# Fitting a helical minibinder to a helix and loop on a DUF4865 protein

The site on this bacterial DUF4865 domain-containing protein poses a mixed chemical problem. Hydrophobic side chains lie among charged ones, and a helix runs into a loop with exposed backbone. A binder has to cover the greasy parts while compensating any polar group it takes away from water.

Target sequence: MHAQIITYQLNDISQAEYLKQMVEPDAPILANVKGLISKVWLADKEKNAYGGFYLWESKTAMDEFMHSDLVKAVVSRPFVKNVSSADYEVNEKASLITRGLK

Starting minibinder, 90 residues: SKERKRARRELFDALYDFHRPLMRLIGLKGDKGVIKEALDLAEKTKALINGNNTVKQYRDERKKILAVKKKVIAAVKKKAAEDAAAAKNN

Backbone model:
Amino acid sequence: MHAQIITYQLNDISQAEYLKQMVEPDAPILANVKGLISKVWLADKEKNAYGGFYLWESKTAMDEFMHSDLVKAVVSRPFVKNVSSADYEVNEKASLITRGLK
Amino acid sequence: SKERKRARRELFDALYDFHRPLMRLIGLKGDKGVIKEALDLAEKTKALINGNNTVKQYRDERKKILAVKKKVIAAVKKKAAEDAAAAKNN
């Protein structure tokens, strides 16, 4: 099991239009990504920081996603900038206790 | 110049509109050749928008975006029709 935080900034788009044009249409597409357990969508308008917390079945599934046509399309949007990714192994036992896993 | 800024903004708007049909085609797992052409163009276009380019370069790129967008929309329609036909054959 592997965890990932992706962040990016928005340029030349309102938060409302970002939600309508990217978040709402992309969410059902991302729901079908192979090996994705869950994604929590993140936002901080004041810091201009957006993105998600991803939980993956494996690092391999995450790596395949990061090289996919889907990610290439997402990051090529003209209003998306400064994409950053950090990823981590998951302590499964501790995460079950705190209900971060099911 | 005003003309250059307008040409850049029109290209930005064209690329902005390009992504909806492209994301739909990817989600349908449609024509891989059209997807690759569209992704390559989107990447180059974003780089041009972020760079320092001429009015002609922005306008020529916008024409390419509009042309490939038509290919993407046609590919979406084709894949959707194929999927509907496959569902009927079951």

All structures and outcomes here are computed rather than measured, and reflect how a structure prediction model rates each variant's interface. Mutations are always in the binder, and each variant is built on and compared with the reference, the best design so far.

## The central helix and the target's loop

The first variant combines Y16Q, M23N and L39Y, and scores far below the start. On binder helix 1, Tyr16 lies against target Ile13, Gln21 and Phe79 and hydrogen bonds to Glu17, whereas glutamine keeps only Phe79. Binder Asn23 trades methionine's hydrophobic contacts for hydrogen bonds to target Asp26 and Arg77. On helix 2, Tyr39 bonds to target Lys72 but leaves Ala73. Binder His19 also loses its hydrogen bonds, so the blame cannot be placed on one mutation.

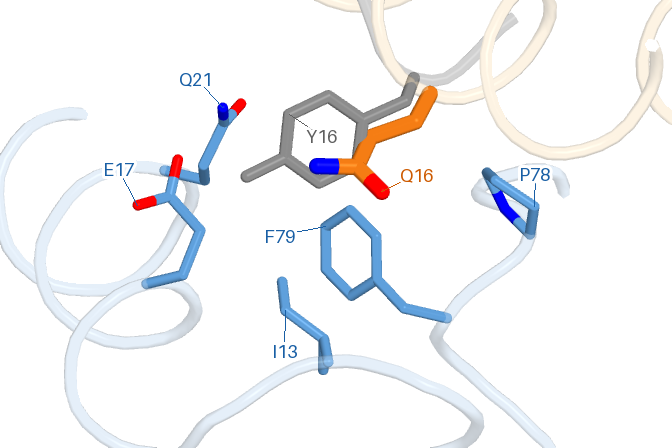
Y16Q, with the old side chain in gray, the new one in orange, and target Ile13, Glu17, Gln21 and Phe79 in blue. Here and below, any dashes link polar atoms that lie close in one sampled model; the text goes by what most predictions agree on, which may be fewer bonds.

K46I alone is expected to hurt badly. From helix 2, Lys46 hydrogen bonds to the backbone of target Val75, Arg77 and Val80, where helix turns into loop. Isoleucine rests on target Ser76 and Pro78, but its side chain has no donor, which probably leaves those backbone carbonyls without a partner.

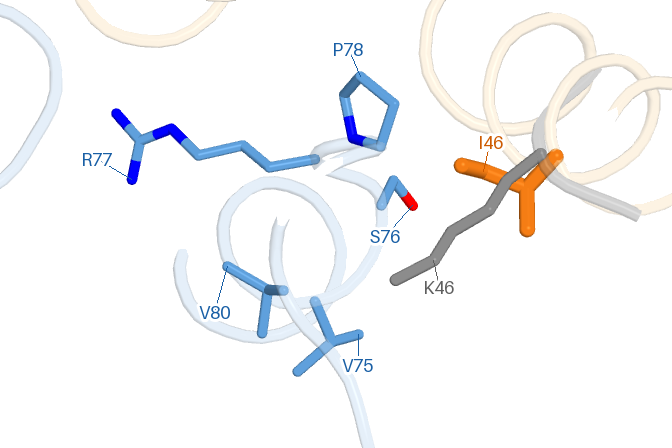
K46I beside target Val75 through Pro78 and Val80.

L15W, I26N and K46M together also score far below the reference. The variant has no reliable predicted placement, so only the starting contacts are known. Besides the lysine, it replaces binder Leu15, which touches target Pro78, and binder Ile26, which covers target Asp69 and Leu70.

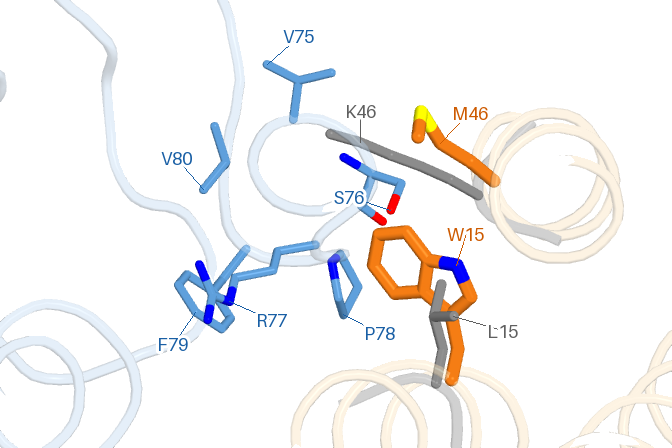
K46M and L15W laid onto the reference pose, near target Val75 through Val80.

R20P scores above the reference and is carried forward. Arg20, on helix 1, hydrogen bonds to target Gln21, which proline only grazes. Elsewhere, the backbone of binder Tyr16 picks up that glutamine, binder Arg9 forms a salt bridge with target Asp12, and binder Met23 shifts from target Leu70 and Val74 to Arg77. Proline often distorts a helix, so the benefit may come from reseating its neighbors.

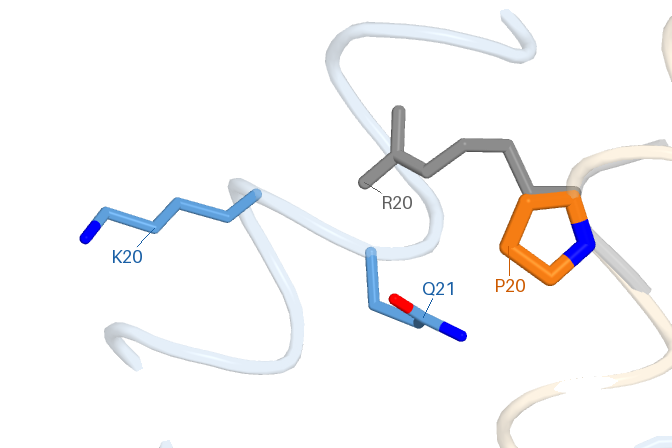
R20P near target Lys20 and Gln21.

E43Q scores about level with the reference and is not kept. Both side chains only brush target Ser76, suggesting that the charge at this helix 2 position matters little.

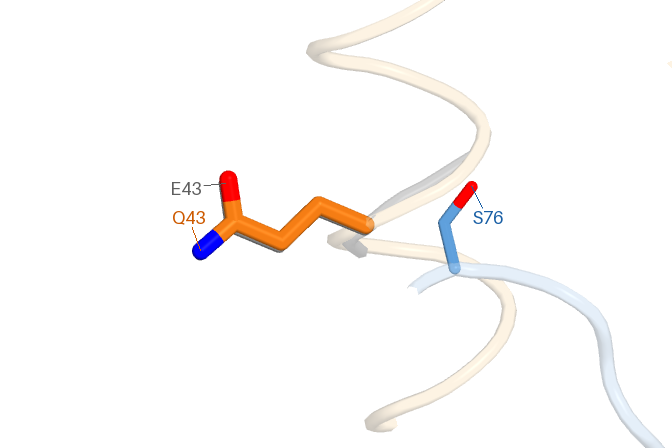
E43Q next to target Ser76.

Pairing L39R with K46L is expected to hurt greatly. Binder Arg39 gains a salt bridge to target Asp69, but loses Ala73 and sits near the like charge of Lys72. Binder Leu46, as isoleucine does, touches target Ser76 and Pro78 without bonding to the backbone. Either mutation could be costly.

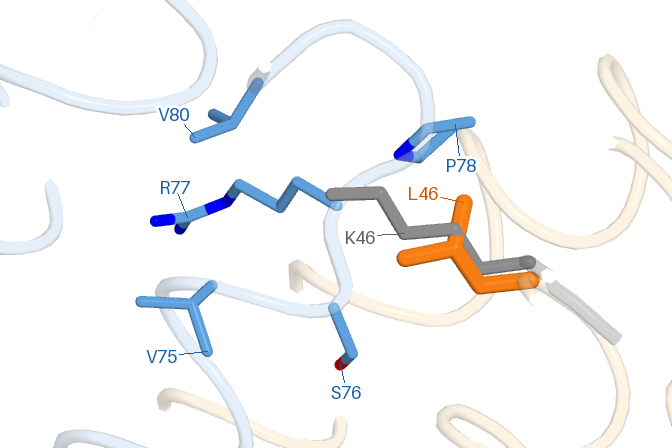
K46L with target Val75 through Pro78 and Val80.

The variant with L15Y, H19Q and I49Y scores far below the reference. Binder His19 hydrogen bonds to target Ser76 and the backbone of Ala73 and Arg77, while glutamine merely leans on Arg77. Both tyrosines find partners, Tyr15 in the backbone of target Ser76 and Tyr49, on helix 2, in target Asp12, which loses its salt bridge to binder Arg9. The new bonds apparently do not repay what is disturbed.

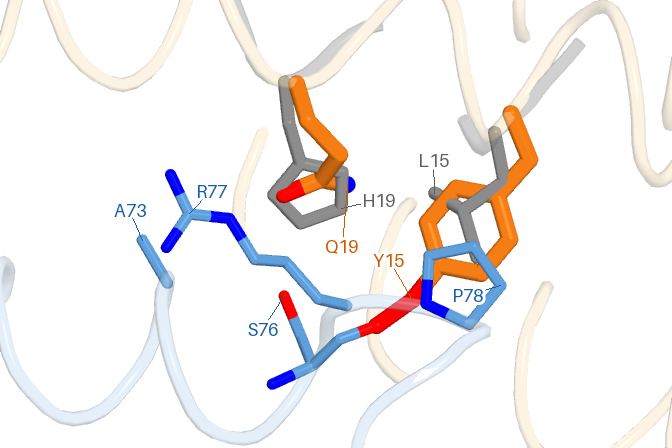
H19Q and L15Y facing target Ala73, Ser76, Arg77 and Pro78.

K46Y is expected to make little difference, and lysine stays. Tyrosine lies along target Ser76, Arg77 and Pro78 and still hydrogen bonds to the backbone of Val80. Set against isoleucine, this suggests that broad packing with a polar tip can stand in for lysine.

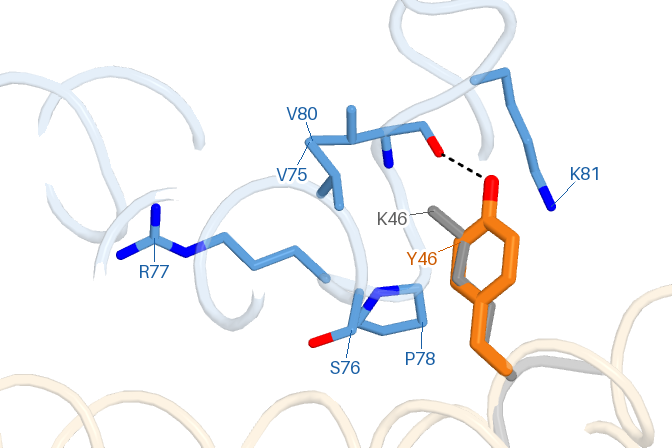
K46Y alongside target Ser76, Arg77, Pro78, Val80 and Lys81.

With H19Q, L22V and K46S, the design scores far below the reference. Binder Gln19 keeps a hydrogen bond to target Ser76 but none to the backbone, and binder Val22 loses leucine's faint contact with target Ala73. Binder Ser46 seems too short to reach the loop backbone, so both helices give up their bonds to it at once.

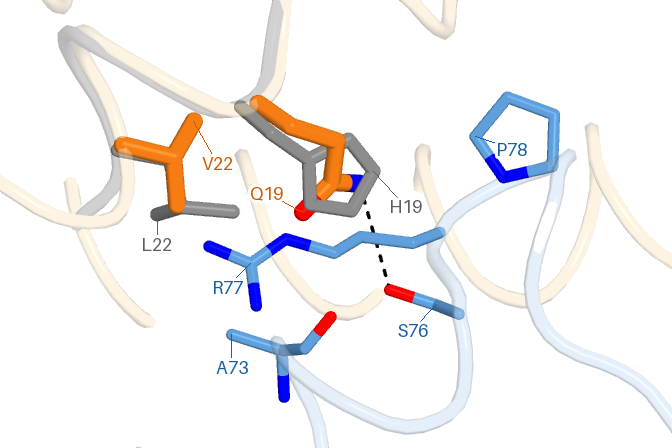
H19Q and L22V opposite target Ala73, Ser76 and Arg77.

## Helix 1 and the surface around target Phe79

L15Q with P20T is expected to hurt. Binder Gln15 stays on target Pro78 and adds a bond to the backbone of Ser76, while binder Thr20, like proline, hardly meets target Gln21. The Arg9 salt bridge and Tyr16 backbone bond that the binder acquired with proline disappear. Removing proline may therefore contribute, though the mutations are not separated.

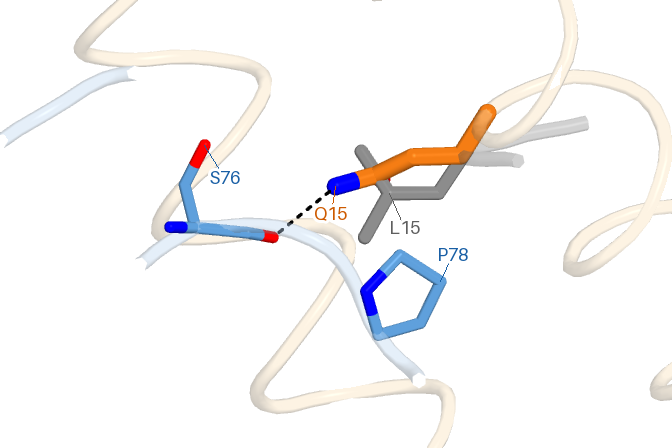
L15Q beside target Ser76 and Pro78.

Combining Y16W, K32S and K46R gives a variant that scores far below the reference. Binder Trp16 keeps tyrosine's packing but loses the hydrogen bonds to target Glu17 and Gln21. Position 32, on helix 2, makes no lasting contact either way. Binder Arg46 bonds to the backbone of target Arg77 and Val80, but misses Val75 and approaches the positive Lys81, so keeping the charge does not reproduce lysine's fit.

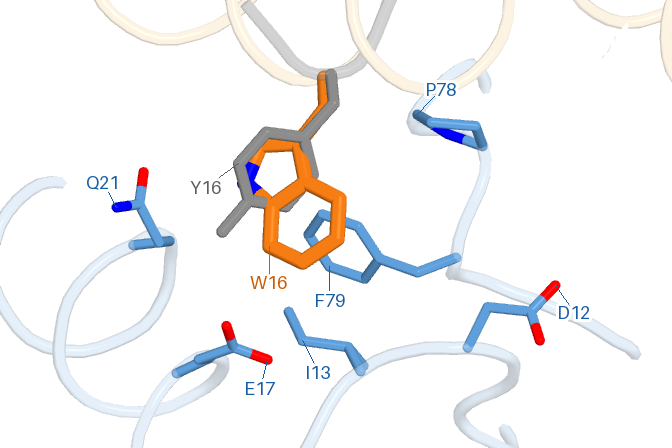
Y16W among target Ile13, Glu17, Gln21 and Phe79.

Y16N scores on a par with the reference and is not adopted. Asparagine gives up target Ile13 and Glu17, but hydrogen bonds to Gln21 and touches Pro78 and Phe79. An aromatic ring thus appears dispensable here.

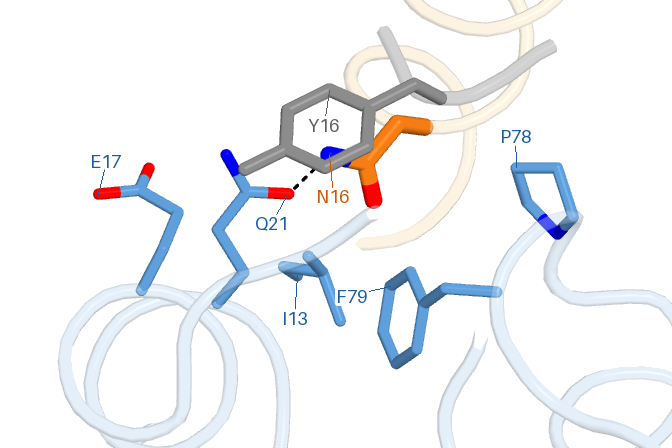
Y16N with target Ile13, Glu17, Gln21, Pro78 and Phe79.

M23Y plus A42T is expected to hurt severely. Binder Met23 touches target Ile29, Ala73 and Arg77. Tyrosine leaves Ile29, adds Leu70 and Val74, and hydrogen bonds to Asp26 and Arg77. On helix 2, Thr42 settles against target Ser76. These richer contacts do not explain the result, although binder Tyr16 loses its backbone bond and binder Ile26 leaves target Leu70, hinting that the extra bulk displaces the helix.

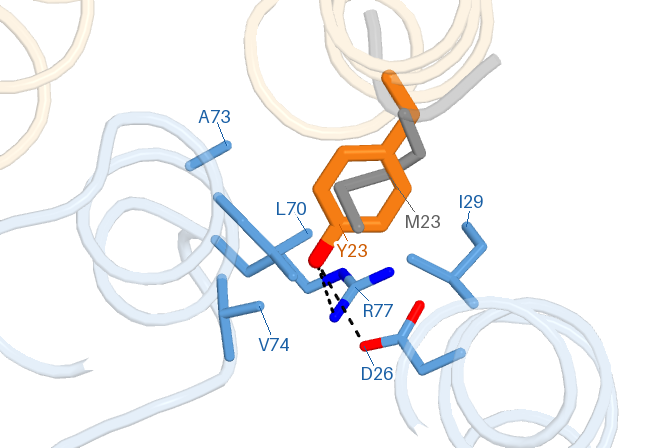
M23Y amid target Asp26, Ile29, Leu70, Ala73, Val74 and Arg77.

F12R leaves the prediction about unchanged and is not kept. On helix 1, Phe12 lies against target Asp12, Pro78 and Phe79. Arginine retains Pro78, drops Phe79 and takes over the Asp12 salt bridge from binder Arg9. With new hydrogen bonds from binder Tyr16 and Asp17, the gains and losses plausibly cancel.

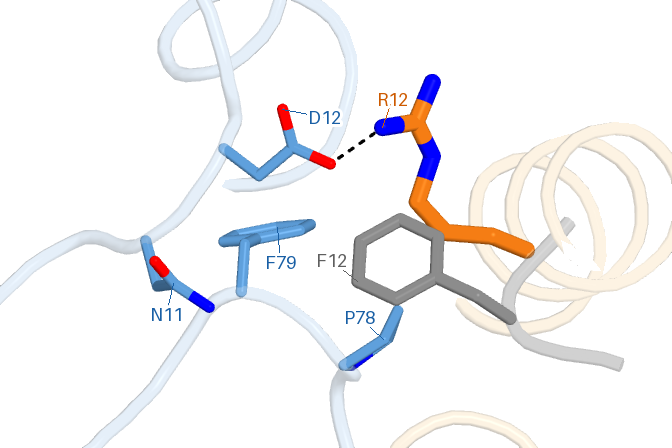
F12R near target Asn11, Asp12, Pro78 and Phe79.

F12W with M23G scores above the reference and replaces it. Binder Trp12 keeps phenylalanine's contacts and adds a hydrogen bond to the backbone of target Pro78. Binder Gly23 surrenders nearly all of methionine's packing, and binder His19 loses its bond to the backbone of target Arg77. The gain could come from the indole's donor, from less crowding at position 23, or from both.

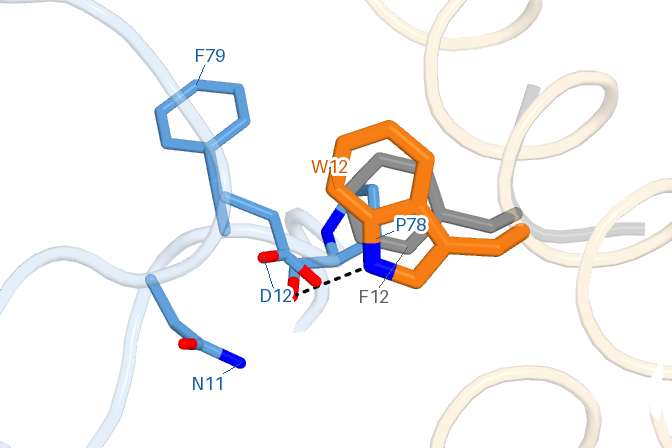
F12W against target Asp12, Pro78 and Phe79.

## The target's Asp69 helix and the binder face around it

Y16L and L39E together are expected to hurt a great deal. No dependable pose emerges, so the cause is uncertain. In the reference, binder Leu39 covers target Asp69, Lys72 and Ala73, and a glutamate there might be repelled by the aspartate. Binder Leu16 also lacks the hydroxyl that bonds to target Glu17.

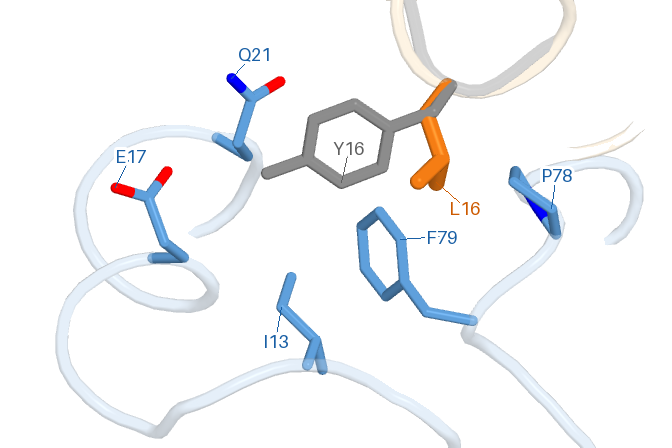
Y16L laid onto the reference pose, with target Ile13, Glu17, Gln21 and Phe79.

W12F, Y16S and H19I are jointly expected to help, and all are carried forward. Binder Phe12 keeps its packing without tryptophan's hydrogen bond, and binder Ser16 touches only target Phe79. In the outgoing reference, binder His19 only packs, so isoleucine sacrifices no hydrogen bond and may better suit target Ala73 and the aliphatic stem of Arg77. Nearby, binder Arg9 bonds to the backbone of target Asp12, binder Asp17 bonds to target Gln21, and binder Pro20 meets target Pro25. Smaller side chains may let helix 1 sit closer, but no single mutation can take the credit.

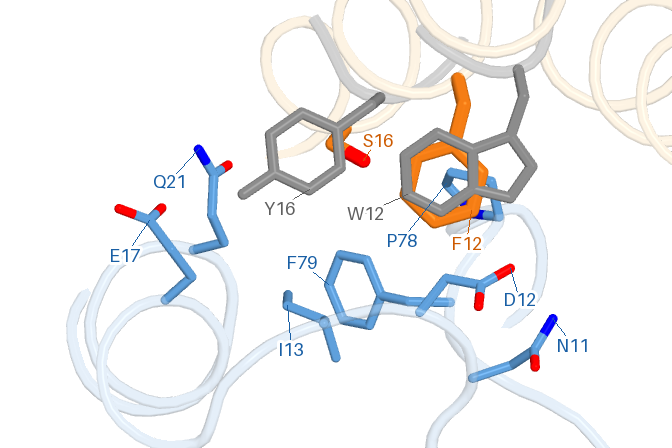
W12F and Y16S facing target Asp12, Ile13, Glu17, Gln21, Pro78 and Phe79.

I26L with L39R scores far below this reference and cannot be placed reliably on the target. Binder Ile26 and Leu39 both sit on the target helix, the former at Asp69 and Leu70, the latter at Asp69, Lys72 and Ala73. Arginine may again meet the like charge of target Lys72, although altered branching at position 26 could also matter.

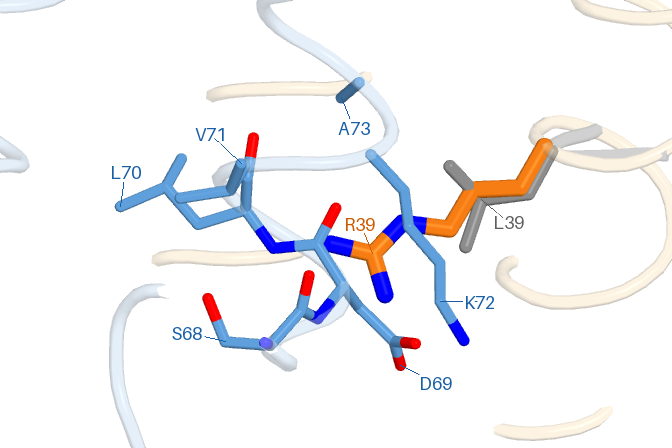
L39R laid onto the reference pose, beside target Ser68 through Ala73.

R24K is expected neither to help nor to hurt, so arginine remains. Both residues only skim target Ile29 from helix 1, leaving a conservative swap little to alter.

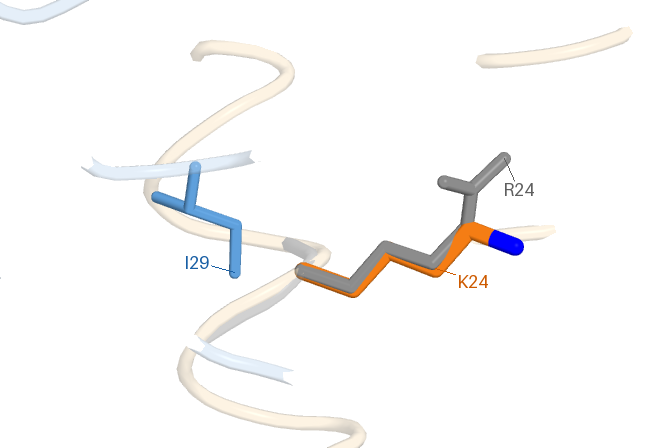
R24K near target Ile29.

## What this target wants from a binder

The best design carries Y16S, H19I, R20P and M23G, and scores far above the start.

Its sequence: SKERKRARRELFDALSDFIPPLGRLIGLKGDKGVIKEALDLAEKTKALINGNNTVKQYRDERKKILAVKKKVIAAVKKKAAEDAAAAKNN

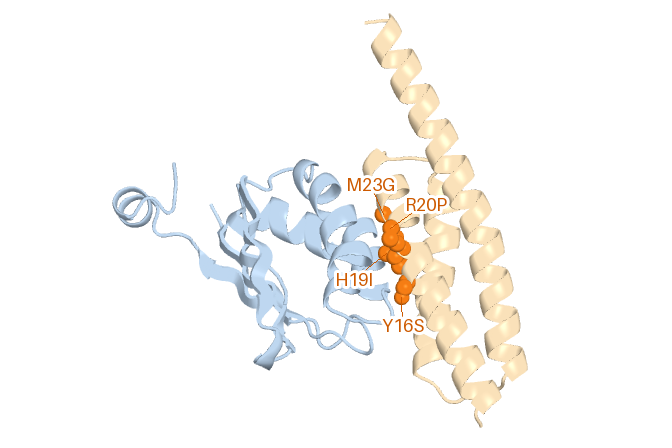
The whole final complex, with the target in pale blue, the binder in pale orange and side chains that differ from the start as orange spheres.

On binder helix 2, the predictions favor a residue at position 46 that can reach the target's loop backbone and donate a hydrogen bond. Lysine engages target Val75, Arg77 and Val80, and tyrosine does about as well overall. Isoleucine is strongly disfavored, while methionine, leucine, serine and arginine appear only in poorly scoring combinations. Around target Asp69, the favored design keeps aliphatic residues at binder positions 26, 35 and 39. Every variant with a charged or aromatic residue at 39 scores far lower, though each carries other mutations.

On helix 1, the predictions favor covering target Pro78 and Phe79 with an aromatic residue at 12, supported by leucine at 15, although arginine at 12 is tolerated. They also favor the compact combination of Ser16, Ile19, Pro20 and Gly23, of which only proline is shown to help on its own. Binder positions 24 and 43 accept conservative swaps. Be wary of adding bulk around 23 and 42, or of trading established contacts for new polar ones, since a busier modelled interface here often scores below a leaner one.